A methionine on a surface loop marks the site we are looking at, with a short helix and a tryptophan nearby. The target is a thioredoxin from Eubacteriales, and the binder is a helical miniprotein of 76 residues.

Here is the target: MKYLTITTETFQDVLDKADKPVLIDFWASWCGPCRMLGPVVEELAEKHSDKVIVGKVNVDEEPELAAKFNVMTIPTLIVFKDGQVTNTSVGVKTEQEILDLL

And here is the starting binder: MTMLELYRELKDEMGKEFKEVMRMVHDVLEIAKEHEGGSRELIKEEAMERYGLSERAAEKIVDFVMENIEEFKQQQ

This is the structural model for those sequences.
Amino acid sequence: MKYLTITTETFQDVLDKADKPVLIDFWASWCGPCRMLGPVVEELAEKHSDKVIVGKVNVDEEPELAAKFNVMTIPTLIVFKDGQVTNTSVGVKTEQEILDLL
Amino acid sequence: MTMLELYRELKDEMGKEFKEVMRMVHDVLEIAKEHEGGSRELIKEEAMERYGLSERAAEKIVDFVMENIEEFKQQQ
Repeated sequence: MKYLTITTETFQDVLDKADKPVLIDFWASWCGPCRMLGPVVEELAEKHSDKVIVGKVNVDEEPELAAKFNVMTIPTLIVFKDGQVTNTSVGVKTEQEILDLL
Repeated sequence: MTMLELYRELKDEMGKEFKEVMRMVHDVLEIAKEHEGGSRELIKEEAMERYGLSERAAEKIVDFVMENIEEFKQQQ
């Protein structure tokens, strides 16, 4: 798999070591639309590993991390550049729509 | 007040899970959008009647939503 499973403990290190945008998919197993977005994000991680670091945060396992970034609906995609949020996207998106966030 | 502070308060005081907090915020935000210009009290009463929120939960959620309403509208 070409994406990272991000936890509260690993989050800052992932951002600190990133040399390109980090795209994080906030999801949960009970979320139907998250099942639609997941494969798109995973394929993007494989096809565009030279342009983006892709990670996933399970909000049931990491609720405080999700809350820290004001995730109030899922799926939510958040883009980080240089440790700062640059874009947020709510709902299911196409590959091109996600690439446009980078 | 941030979403993190809200979640911690509802968890610590009422045992709410994060998914429940997300649901309550979403529901109150929808009420607030329906009653643009409406008072906090009107929105609180509607949240209690429509979704069965306790008065304490409704107060906390409505305060949070109203404090952040412009930001939330831009996420649509």

Every structure and effect you will meet comes from a computational assessment of the interface, not from measurement. Each candidate carries one mutation in the binder and is compared with the parent, the best design so far. Keep the chains apart as we go: Met72 is the target's, while the binder starts with Phe72.

## Candidate 1: Met3Leu

Once Met3Leu is in the sequence, predicted affinity is higher. In the binder's first helix, leucine covers the same target residues as methionine: Ala67, Asn70 and Met72. Being less flexible, it may settle there more cheaply. Binder Met22 also shifts from target Trp30 to Thr73 and Ile74. This becomes the parent.

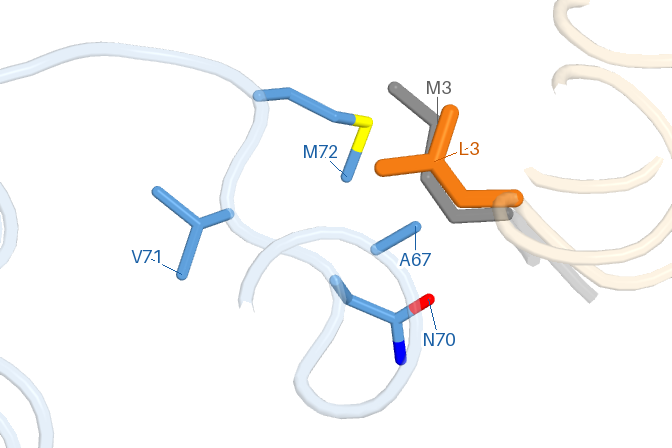
Met3Leu beside Ala67, Asn70 and Met72, with the old side chain gray, the new one orange and target residues blue. Here and below, any dashes link polar atoms that lie close in one sampled model; the description keeps to bonds found in a majority of the models.

## Candidate 2: Leu4Trp

Following Leu4Trp, the binder is predicted to bind far more weakly. Leu4 rests against Glu64 and Ala67 on the target's helix, but with tryptophan no reliable pose emerges. The large ring probably cannot fit, and we keep leucine.

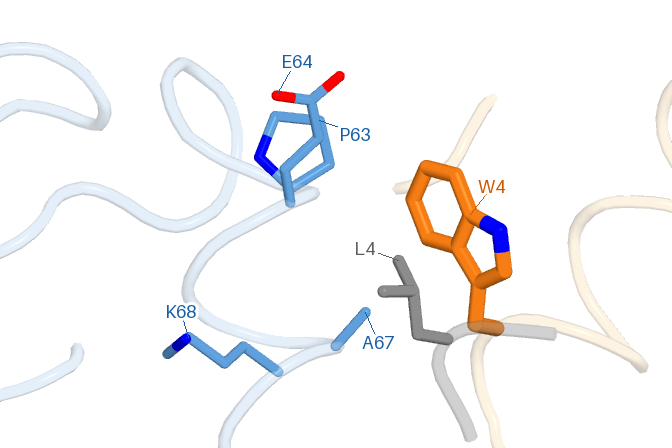
Leu4Trp near the target's Glu64, Ala67 and Lys68.

## Candidate 3: Phe18Val

For predicted binding, Phe18Val is strongly unfavorable. From the second helix, Phe18 spans a nonpolar patch of the target: Val59, Pro63, Ala66 and Ala67. Valine is presumably too short to fill it, and the complex has no dependable arrangement. Phenylalanine stays.

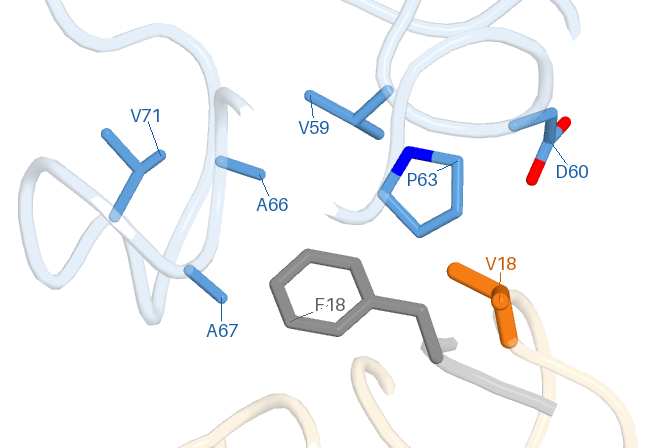
Phe18Val with the target's Val59, Pro63, Ala66 and Ala67.

## Candidate 4: Phe72Leu

Relative to the parent, Phe72Leu strengthens the modelled association. Both side chains reach from the fourth helix to target Met72, and binder Gln75 now hydrogen bonds to the target backbone at Asn70 and Met72. Perhaps the smaller leucine lets this helix approach the loop. We carry it forward alongside Leu3.

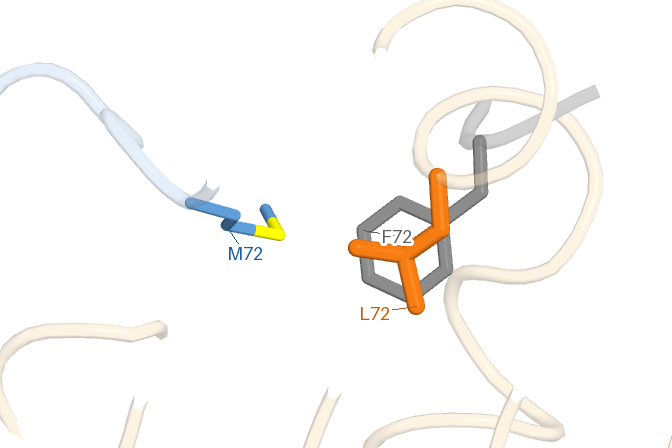
Phe72Leu against the target's Met72.

## Candidate 5: Glu71Gln

The predicted effect of Glu71Gln on binding is a reduction. Glutamate only grazes target Asn70, and glutamine makes no lasting contact. Binder Gln75 also loses its bond to the Met72 backbone, so glutamate may help position this helix indirectly. The parent stands.

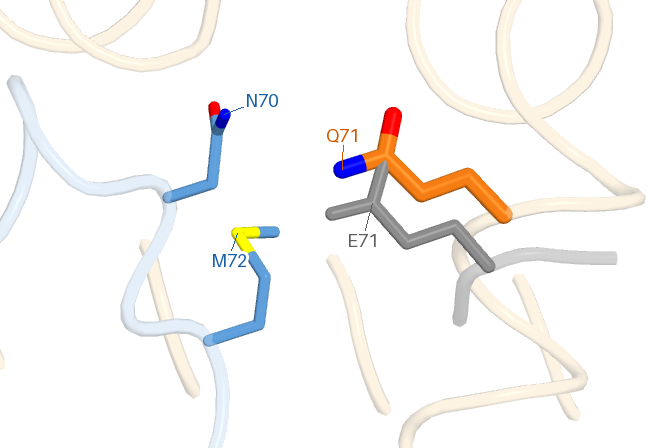
Glu71Gln near the target's Asn70 and Met72.

## Candidate 6: Phe18Tyr

With Phe18Tyr in place, computed affinity falls. The ring covers the same patch and gains a hydrogen bond to the backbone of target Val71, while binder His26 gains bonds to the Met72 backbone and Thr73. The contacts don't explain the loss, though burying a hydroxyl may cost more than it returns. We keep Phe18.

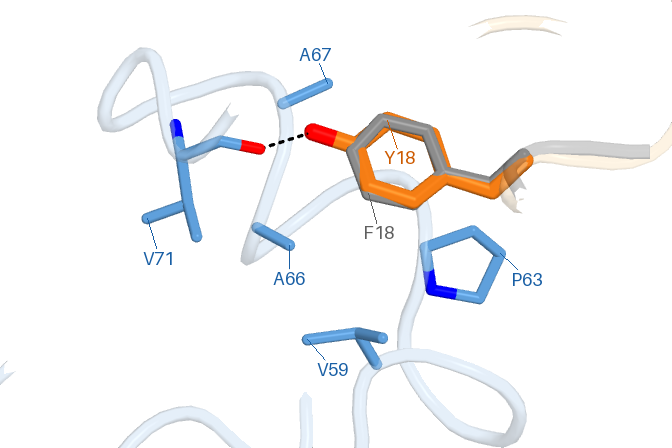
Phe18Tyr among the target's Val59, Pro63, Ala66, Ala67 and Val71.

## Candidate 7: Lys19Asn

After Lys19Asn, we expect weaker binding. Lysine in the second helix lies against target Trp30, and so does asparagine. A long, positively charged side chain may better suit that aromatic ring and the target's nearby Asp60. Lysine remains.

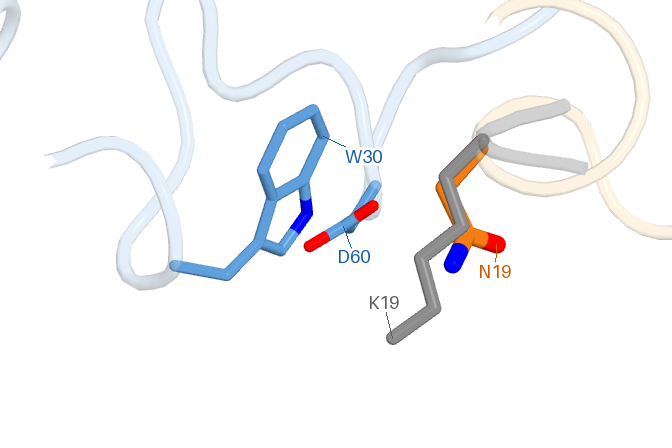
Lys19Asn beside the target's Trp30 and Asp60.

## Candidate 8: Lys19Phe

Lys19Phe is very unfavorable for the predicted interaction. Phenylalanine still touches target Trp30, so contact alone cannot account for this. Pairing two aromatic rings seemingly fails to replace what lysine offers, possibly its charge. The parent is unchanged.

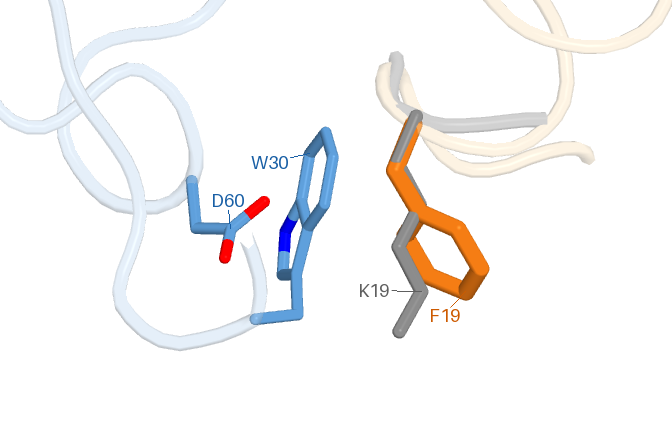
Lys19Phe with the target's Trp30 and Asp60.

## Candidate 9: Leu4Asp

Compared with the parent, Leu4Asp greatly weakens the computed association. Aspartate keeps leucine's contact with target Ala67 but loses Glu64, whose like charge probably repels it. Binder Lys11 picks up a salt bridge to Glu64, without rescuing the candidate. Leu4 stays.

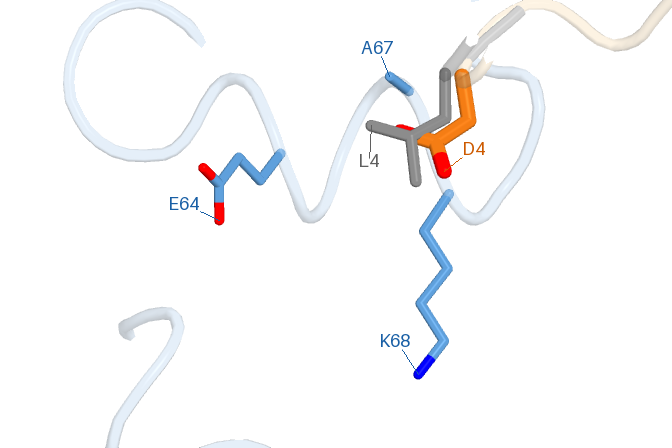
Leu4Asp facing the target's Glu64, Ala67 and Lys68.

## Candidate 10: Gln75Lys

The modelled effect of Gln75Lys is a loss of affinity. Near the binder's end, glutamine bonds to the target backbone at Asn70 and Met72 and lies against Met72 and Val90. Lysine retains only Val90, though binder Leu4 gains target Lys68. An amide both donates and accepts hydrogen bonds, which may be why it suits this loop. We keep it.

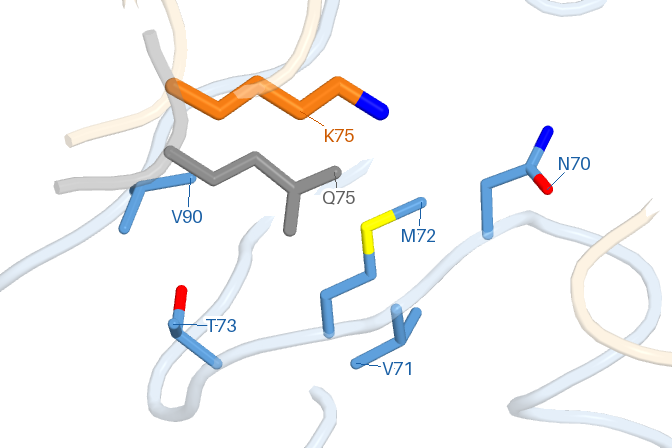
Gln75Lys near the target's Asn70, Met72 and Val90.

## Candidate 11: Leu72Pro

Once Leu72Pro is introduced, predicted affinity is far lower. Leucine leans on target Met72, whereas the proline version finds no convincing pose. Proline lacks a backbone amide hydrogen and likely disrupts the fourth helix. We set it aside.

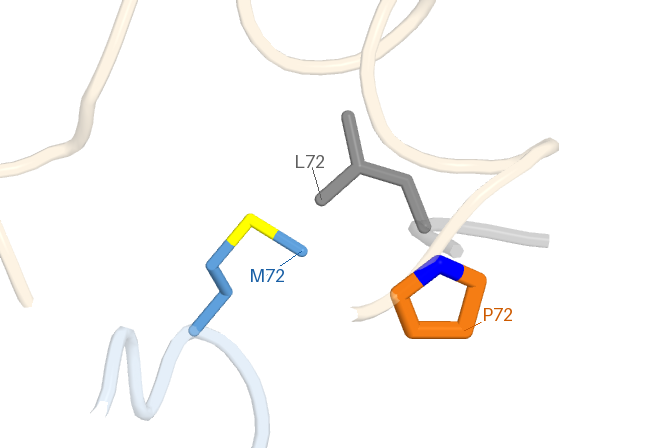
Leu72Pro next to the target's Met72.

## Candidate 12: Leu72Val

Following Leu72Val, the binder is expected to hold much more weakly. Again the placement on the target becomes uncertain. Valine is shorter and less comfortable in helices than leucine or phenylalanine, so it may fail to reach target Met72. Leu72 is retained.

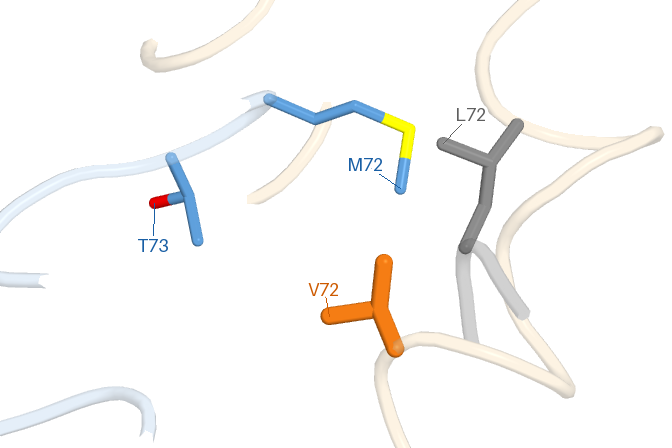
Leu72Val near the target's Met72 and Thr73.

## Candidate 13: Arg8Glu

Arg8Glu is unfavorable for modelled binding. Arginine in the first helix forms a salt bridge with target Glu64, and glutamate makes no stable contact. Binder Lys11 takes over the bridge and His26 bonds to the Met72 backbone and Thr73, but these apparently do not offset the charge reversal. Arginine stays.

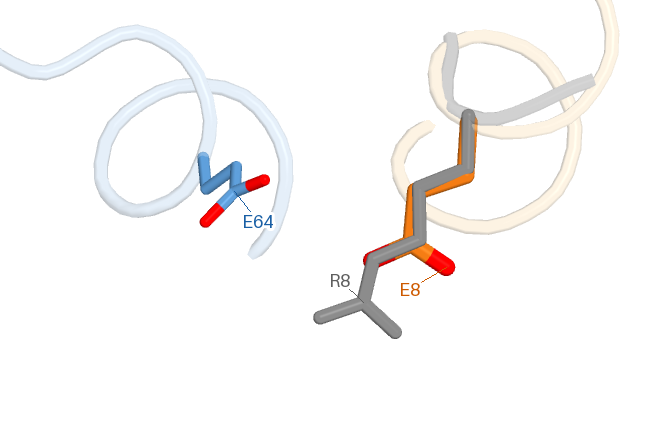
Arg8Glu opposite the target's Glu64.

## Candidate 14: Leu3Phe

Relative to the parent, Leu3Phe leaves the predicted association about the same. Both residues cover target Ala67, Asn70 and Met72, suggesting room for a ring but no reward for it. We continue with leucine.

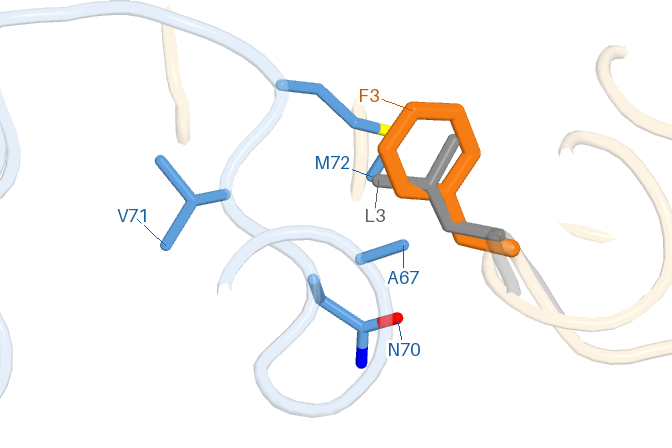
Leu3Phe beside the target's Ala67, Asn70 and Met72.

## Candidate 15: Gln75Leu

The effect of Gln75Leu on computed binding is a reduction. Leucine cannot make glutamine's hydrogen bonds to the target backbone, a likely cause, and it merely brushes Val90. Binder Met22 also slips from target Thr73 and Ile74 back to Trp30. The parent holds.

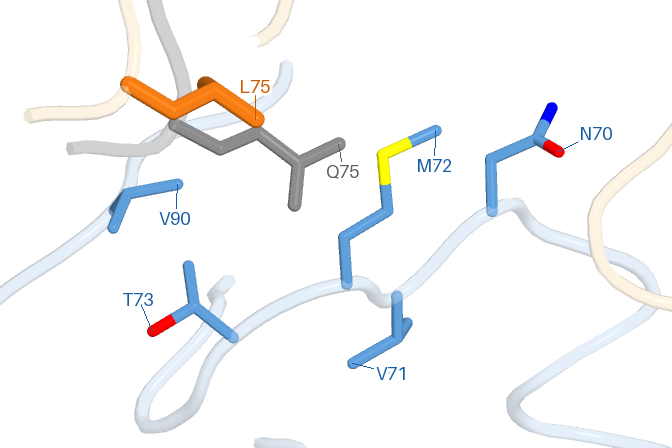
Gln75Leu near the target's Asn70, Met72 and Val90.

## Candidate 16: Val25Ile

With Val25Ile in the sequence, predicted affinity rises. Neither residue holds a steady target contact here, so the extra methylene may act by repacking the binder around its second helix. Binder Leu3 gains target Val71, and His26 bonds to the Met72 backbone and Thr73. Meanwhile binder Met22 leaves Met72, and Gln75 trades its backbone bonds for one to Thr73. Those His26 bonds also appear in candidates that fall short, so they are no guarantee. This is our new parent.

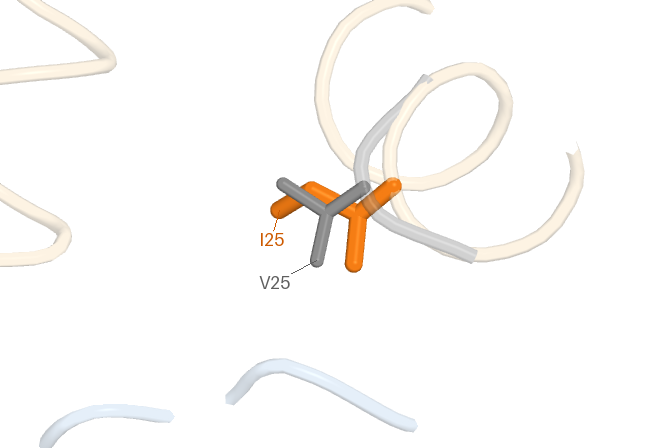
Val25Ile, with no target residue close enough to be drawn.

## Candidate 17: Tyr7Phe

After Tyr7Phe, binding is predicted to be far weaker. Phenylalanine in the first helix keeps tyrosine's contacts with target Pro63 and Glu64 and adds Ala67. However, binder Leu3 loses target Val71, and His26 no longer nestles against Thr73. The hydroxyl may help orient the binder, but the contacts do not explain so large a drop. Tyrosine stays.

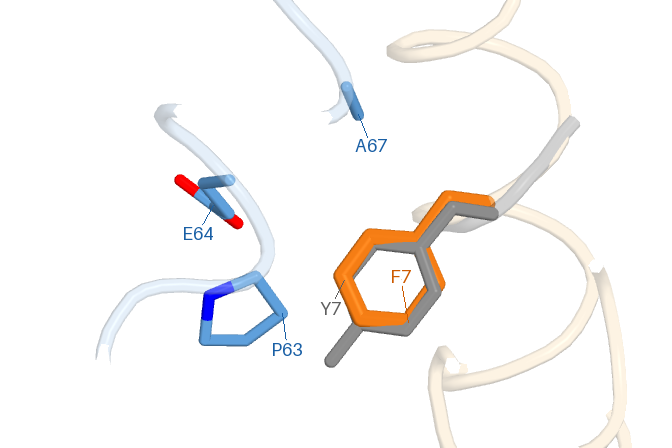
Tyr7Phe against the target's Pro63, Glu64 and Ala67.

## Candidate 18: Gln75Ala

In predicted binding, Gln75Ala is highly unfavorable. Glutamine bonds to target Thr73 and rests on Val90, while alanine scarcely reaches either. Binder His26 also loses its bonds to Met72 and Thr73, suggesting that these two polar side chains support each other. We keep Gln75.

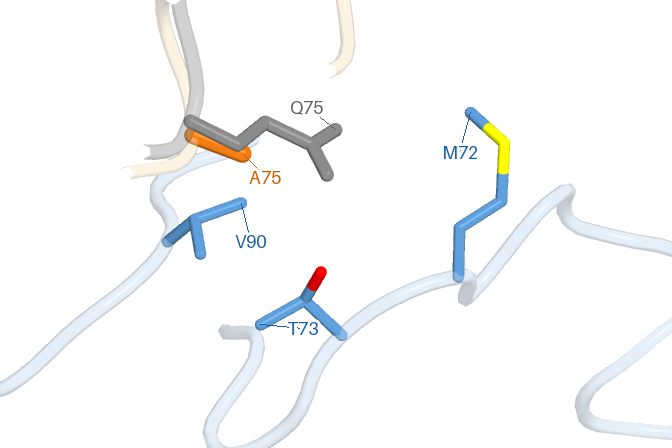
Gln75Ala near the target's Met72, Thr73 and Val90.

## Candidate 19: Lys19Met

Against the parent, Lys19Met sharply weakens the modelled association. Methionine still lies on target Trp30, and binder Met22 regains Met72, but Leu3 loses target Val71 and His26 lets go of Thr73. Methionine has roughly lysine's length, so with asparagine and phenylalanine it points to the missing charge. Lysine stays.

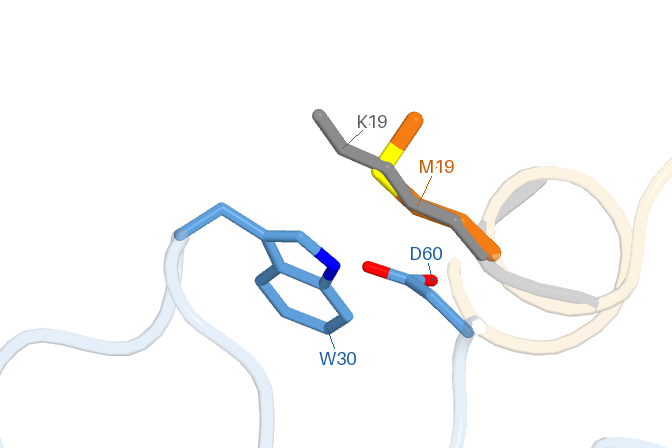
Lys19Met beside the target's Trp30 and Asp60.

## What this target wants

The best design is candidate 16, carrying Met3Leu/Val25Ile/Phe72Leu. Its predicted binding is far better than the starting binder's, and its interface is modelled with confidence.

Here is its sequence: MTLLELYRELKDEMGKEFKEVMRMIHDVLEIAKEHEGGSRELIKEEAMERYGLSERAAEKIVDFVMENIEELKQQQ

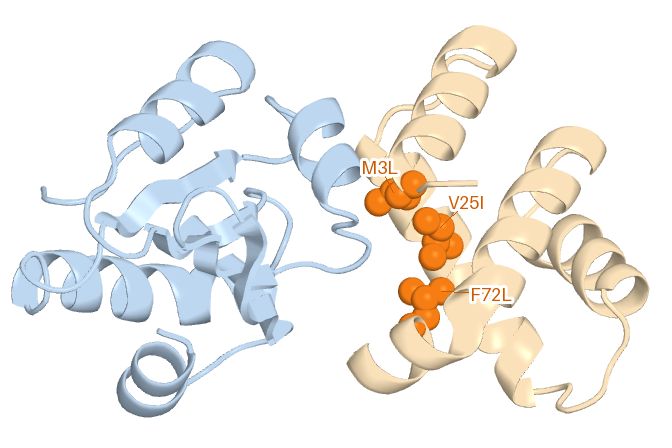
The final complex, with the target pale blue, the binder pale orange and the side chains that differ from the start as orange spheres.

On the target's helix and neighboring Val59, the predictions favor well-fitted side chains: binder Phe18 over the nonpolar patch, Leu4 against Ala67, and Tyr7, hydroxyl included, against Pro63 and Glu64. They favor positive charges too, with binder Arg8 pairing with target Glu64 and Lys19 lying on Trp30.

Around target Met72, they favor leucine at binder position 72 and leucine or phenylalanine at 3, with binder Phe64 and Glu71 completing the surround. Further along that loop, binder Met22 covers Thr73 and Ile74, while His26 and Gln75 supply hydrogen bonds. Isoleucine at binder position 25 seems to help from behind the interface.

The predictions argue against acidic residues facing target Glu64, tryptophan at binder position 4, valine or tyrosine at 18, and valine or proline at 72. They also discourage giving up the charge at 19 or 71, or the amide at 75. Throughout, a well-matched side chain counts for more than simply adding contacts.